# Editing a minibinder against a DUF86 domain-containing protein

The target is a DUF86 domain-containing protein from Phenylobacterium sp.

Target sequence: MTERDRSLLEDMRAFARDAVEFLGERDAADLLADKRTQYAVIRAVELVGEAASKVSADTRTSAPDLPWREAIGTRNILIHAYHELDLRLVVATVREHLPPLILRLNALLGDEPT

Starting binder: SKKEKIEELLKKLVEEEGESNEKAKIAYESFKKYGSENENLEAYYLWALKDIEKNATEEGKKLVEEIIKLL

All structures and outcomes here are computed predictions, not experimental measurements.

## 1. E29R+N38M

Binder E29, in helix 2, grazes target L85, and binder loop residue N38 rests against target L78. Predicted binding falls below that of the starting design. The variant cannot be placed reliably, so contacts offer no explanation.

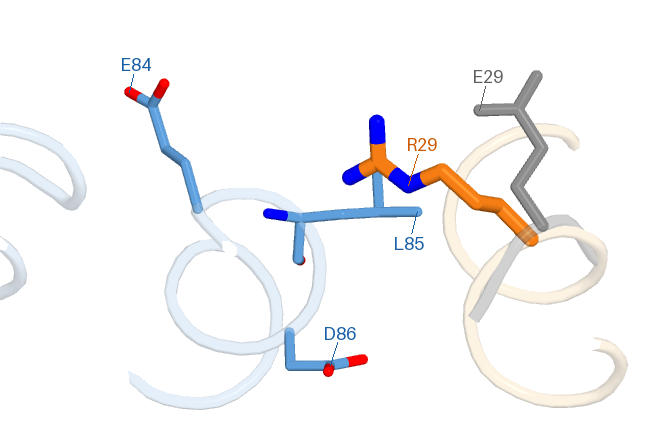
E29R laid onto the earlier pose near target E84, L85 and D86, with the old side chain gray, the new one orange and target residues blue. Here and below, any dashes link polar atoms that lie close in one sampled model; only those that persist from model to model count as bonds in the text.

## 2. K23R+L71E

Binder K23 forms a salt bridge with target E96, while the binder's terminal L71 brushes target R69. The modelled interaction loses strength. Arginine keeps the positive charge, but the pose is too uncertain to show whether the bridge survives.

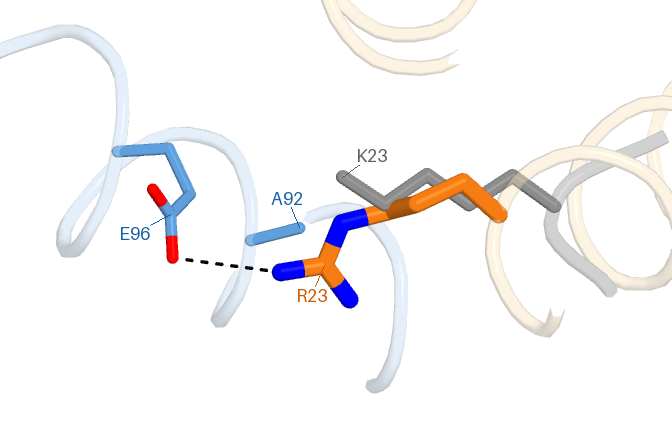
K23R with target A92 and E96.

## 3. A43F+D51M

In binder helix 3, A43 skims target G73, and D51 hydrogen-bonds to target H97 beside the like-charged E96. The pair is predicted to reduce affinity. No dependable pose emerges; phenylalanine may crowd the target helix, and methionine gives up a polar group.

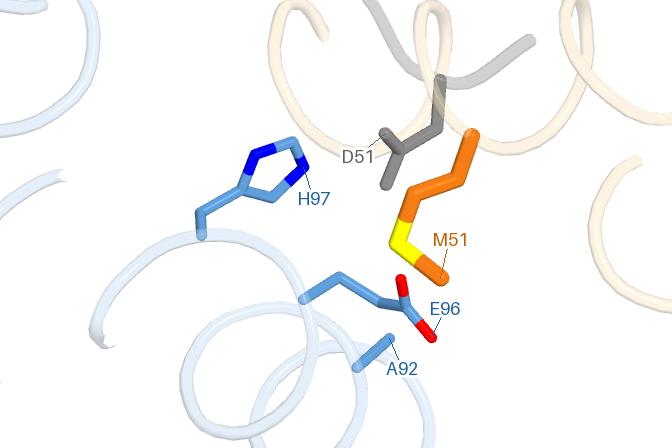
D51M with target A92, E96 and H97.

## 4. E29L+Y34T

Binder E29 lies at the edge of target L85. Binder Y34 leans on the target loop at H80, H83 and D86, hydrogen-bonding to the last two. Given these edits, binding is expected to diminish. Placement is uncertain, though threonine may be too short to span that loop.

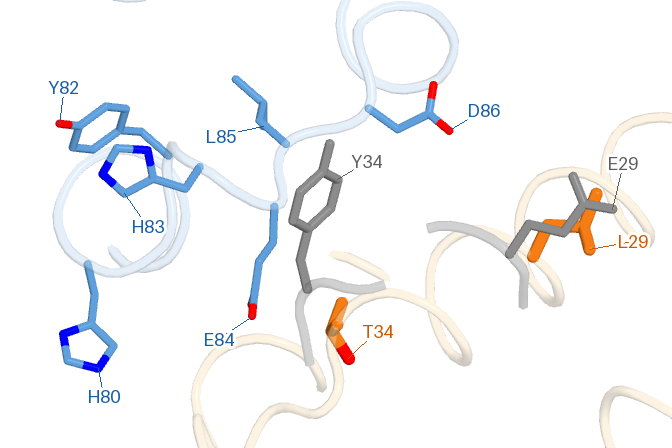
Y34T and E29L with target H80, H83, L85 and D86.

## 5. S30F+W47H

Binder S30 hydrogen-bonds to target D86, and binder W47 nestles among target P67, E70, A71, T74, T93, H97 and L98. Predicted affinity probably sinks below the starting design's. Without a trustworthy pose, the lost hydroxyl and the smaller, more polar ring are both suspects.

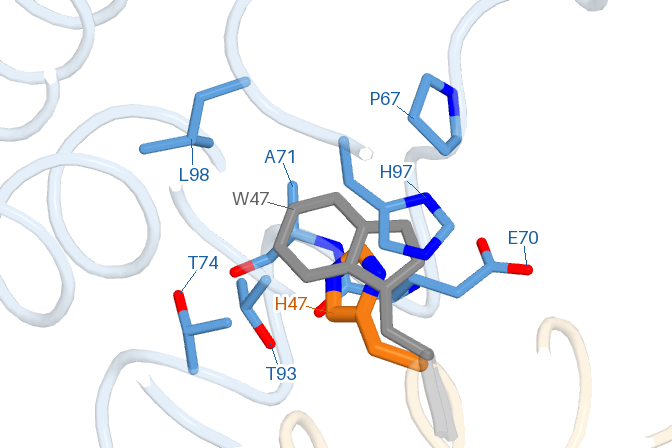
W47H laid onto the earlier pose among target P67, A71, T74, T93 and H97.

## 6. Y44L+D51Y

Binder Y44 covers target I77, L89 and V90 and hydrogen-bonds to the V90 backbone; binder D51 faces target E96 and H97. Computed binding shows a loss. The variant finds no clear position, leaving the cause open. The starting design remains the best design so far.

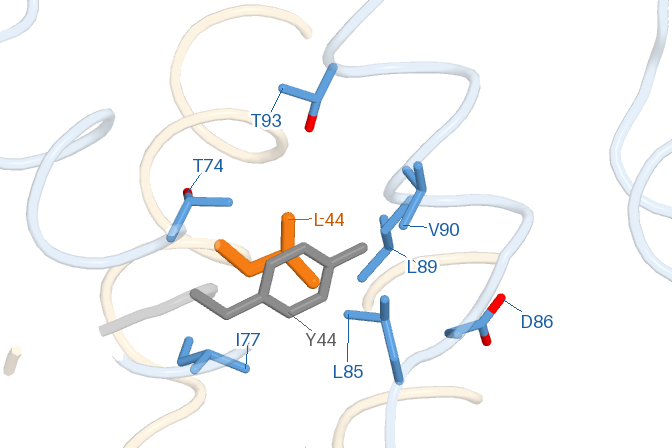
Y44L with target I77, L89, V90 and T93.

## 7. E37K+D51S

Binder loop residue E37 has no lasting target contact, and binder D51 holds its negative charge near target E96. The modelled interaction keeps about the same strength, and neither edit is retained. K37 also stays clear of the target, while S51 hydrogen-bonds to both E96 and H97. Removing the like charge looks favorable, yet brings no net gain in this pairing.

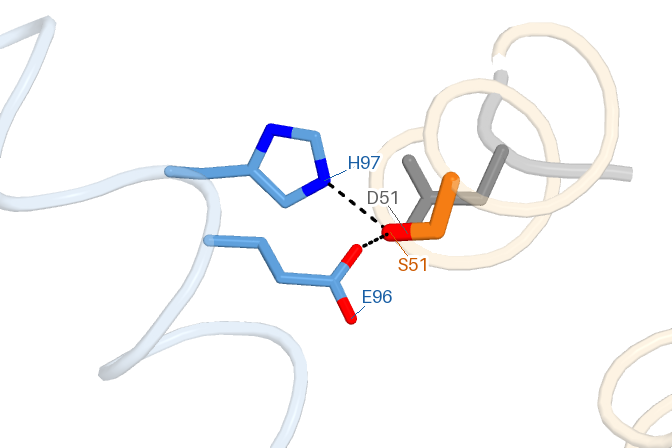
D51S with target E96 and H97.

## 8. Y44L+D51S

These edits replace the binder tyrosine on target I77, L89 and V90 and the binder aspartate beside target E96 and H97. The prediction is a large enhancement of affinity, making this the best design so far.

L44 stays against I77 and L89, and S51 hydrogen-bonds to E96 and H97. The pose shifts, and binder E29 takes over from E22 in the salt bridge to target R88. Each edit has appeared with another partner without a gain, so the smaller hydrophobe and the small neutral residue may work together to let the binder reseat. Only position 51 differs from variant 6, which favors serine over tyrosine there.

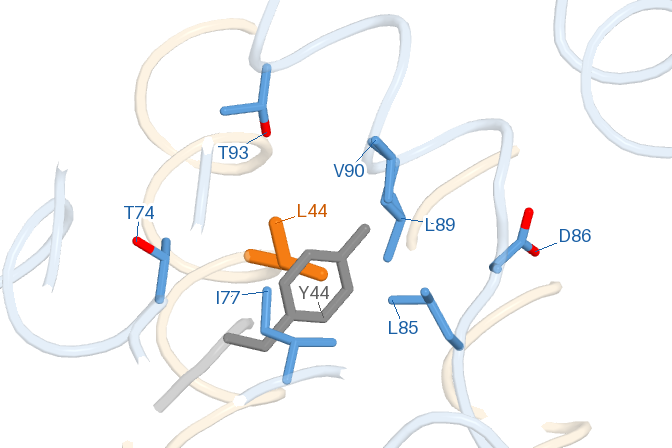
Y44L with target I77, L89, V90 and T93.

## 9. A48S+S51Q

Binder A48 just reaches target L89, and binder S51 hydrogen-bonds to target E96 and H97. Given this pair, expected binding is greatly diminished. No reliable pose is found. Glutamine may be too long for the space, or a hydroxyl at 48 may sit poorly beside leucine.

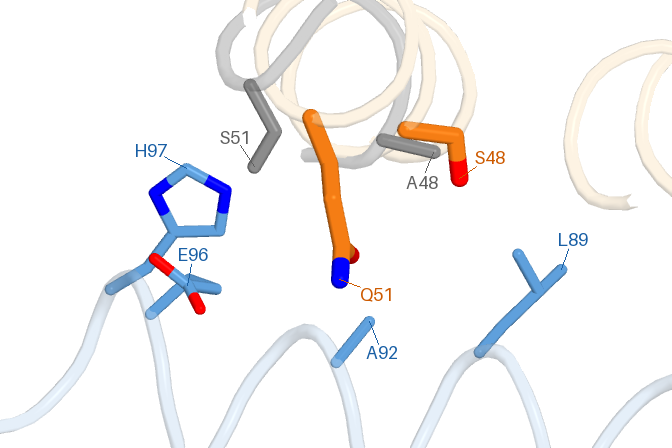
S51Q and A48S with target L89, A92, E96 and H97.

## 10. N40D+L71F

Binder N40, early in helix 3, now touches target H80, and the backbone of binder L71 hydrogen-bonds to target R69. Predicted affinity probably rises above the best design so far, and both edits are carried forward.

D40 contacts target N76 and H80 and hydrogen-bonds to the histidine, while F71 only grazes R69. A carboxylate is a good partner for histidine, which makes D40 a plausible contributor, although no variant separates the edits.

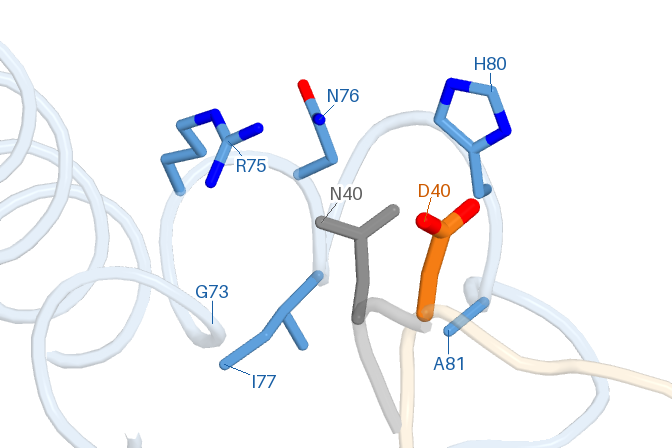
N40D with target N76, I77 and H80.

## 11. L41F+Y45V

In binder helix 3, L41 rests against target E84 and Y45 against target L89. Predicted binding suffers a large loss. The pose is unresolved; phenylalanine might crowd the loop, while valine has less reach than tyrosine and suits a helix poorly.

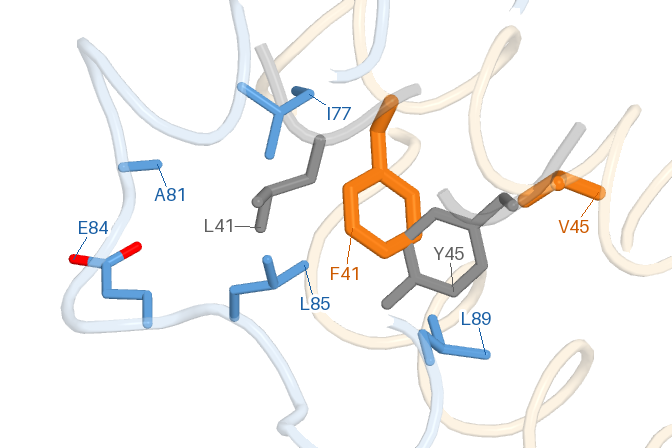
L41F and Y45V with target A81, E84 and L89.

## 12. K23Q+S30I

Binder K23 pairs with target E96, while binder S30 hydrogen-bonds to target D86 and touches L89. The modelled interaction loses a great deal of strength. Q23 makes a hydrogen bond in place of the salt bridge, and I30 still touches D86 and L89 but has no hydroxyl. A nonpolar group against the aspartate may be costly, though the charge lost at 23 could also matter.

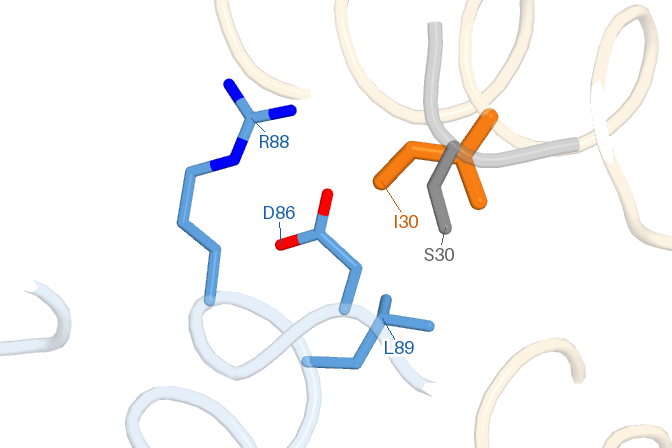
S30I with target D86, R88 and L89.

## 13. Y34H+L46Y

Binder Y34 now lies across target E84 and D86, and binder L46 meets target R69. The pair is predicted to be strongly affinity-reducing. H34 retains E84 but loses D86, while Y46 touches E70 as well as R69. Reduced coverage of the loop may contribute, but these modest changes hardly explain so large a drop.

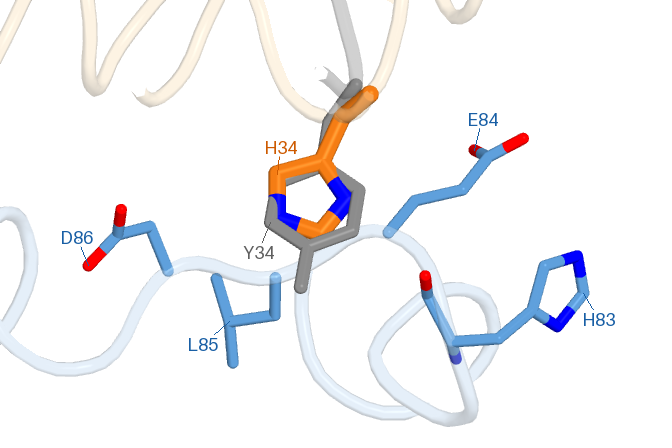
Y34H with target H83, E84, L85 and D86.

## 14. Y34K+L44I

Binder Y34 spans target E84 and D86, and binder L44 sits on target I77 and L89. Given these edits, expected binding is diminished. K34 touches only E84 and forms no salt bridge despite its charge. I44 keeps leucine's partners, but binder E29 loses its bridge to target R88. The loop may prefer tyrosine's broad ring, or isoleucine's branching may disturb the fit.

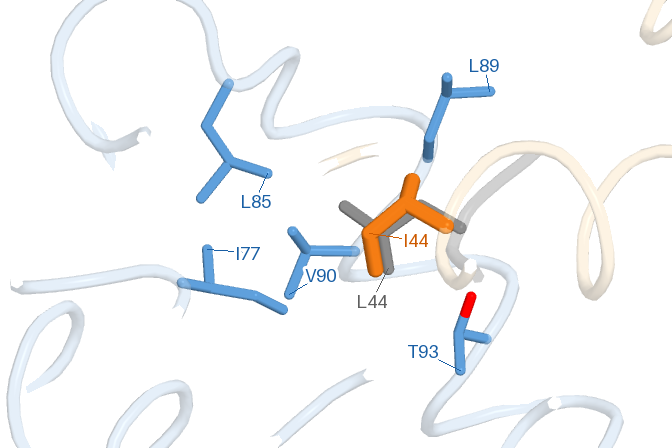
L44I with target I77, L89, V90 and T93.

## 15. L46Q+W47Y

Binder L46 borders target R69. Binder W47 fills the pocket lined by target E70, A71, T93, H97 and L98, its backbone hydrogen-bonded to H97. Predicted affinity probably sinks far below the best design so far. There is no credible pose to inspect, but both edits bring polar groups to positions that mainly provide packing.

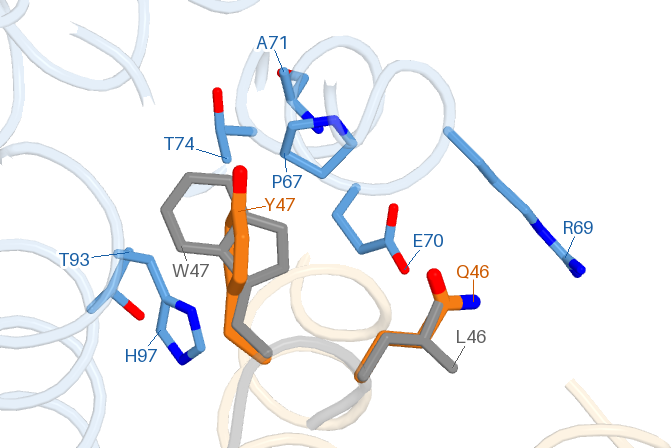
W47Y and L46Q with target R69, E70, A71, T93 and H97.

## 16. A43G+W47F

Binder A43 presses against target E70, G73 and T74, one helical turn from binder W47 in its pocket. Computed binding shows a gain, and this becomes the best design so far.

G43 makes a backbone-to-backbone hydrogen bond with G73. F47 keeps most of tryptophan's partners, losing target L98 but adding P67 and T74. Binder E42 gains a salt bridge to target R69, and binder L44 reaches target T93. Trimming the side chains may let helix 3 settle closer.

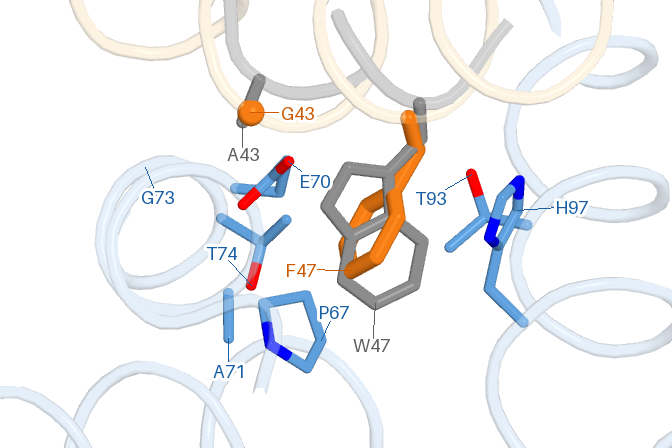
W47F and A43G with target P67, E70, G73, T74 and H97.

## 17. K23M+F47W

Binder K23 bridges to target E96, and binder F47 occupies the pocket between target P67 and H97. The modelled interaction keeps about the same strength, so neither edit is retained. M23 trades the bridge for contact with target A92. W47 fills much the same pocket and hydrogen-bonds to the backbone of target E70. Either ring seems to fit alongside G43, and the lysine may be dispensable, unless the edits offset each other.

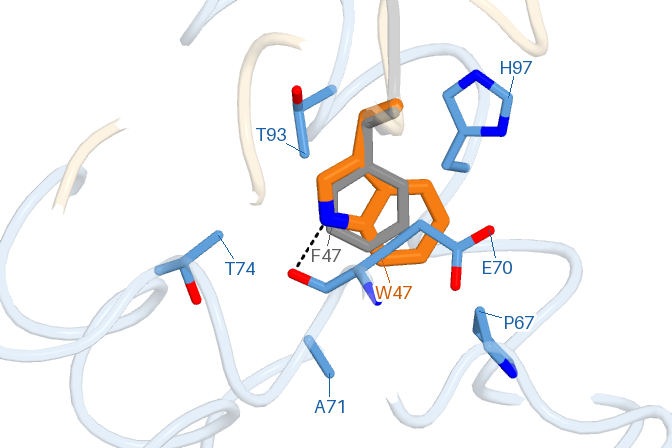
F47W with target P67, E70, A71, T93 and H97.

## The best design and what the target favors

Variant 16 is best overall, carrying N40D+A43G+Y44L+W47F+D51S+L71F. It has a confidently modelled interface and is predicted to bind far better than the starting design.

Final binder: SKKEKIEELLKKLVEEEGESNEKAKIAYESFKKYGSENEDLEGLYLFALKSIEKNATEEGKKLVEEIIKLF

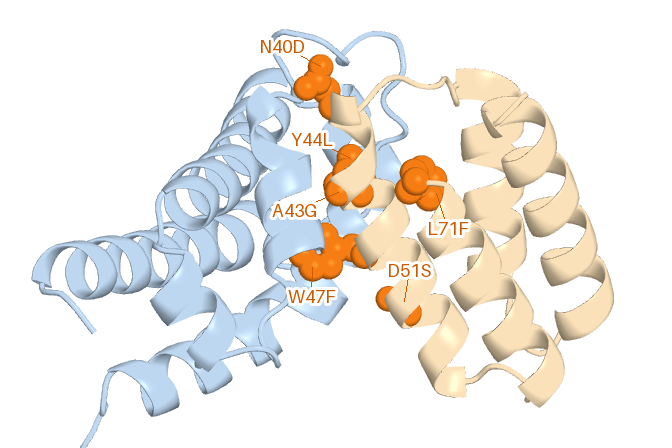
The whole final complex, with the target pale blue, the binder pale orange and side chains that differ from the start as orange spheres.

The predictions favor an interface centered on binder helix 3. Position 47 suits phenylalanine or tryptophan in the pocket around target P67, A71, T93 and H97. Leucine at 44 covers target I77, L89, V90 and T93, and glycine at 43 allows backbone contact with target G73. Binder L41, Y45 and L46 supply the surrounding packing.

Around this core, the predictions favor serine at 51 for target E96 and H97, and aspartate at 40 for target H80. From helix 2, binder S30 offers a hydroxyl to target D86 and binder Y34 covers the target loop from E84 to D86. Binder E29 and E42 pair with target R88 and R69, while the bridge from binder K23 to target E96 appears less essential.

Since edits come in pairs, the cautions are inferences. The predictions argue against long or bulky side chains at 43 and 51, hydrophobes at 30, histidine or tyrosine at 47, and replacing the tyrosine at 34.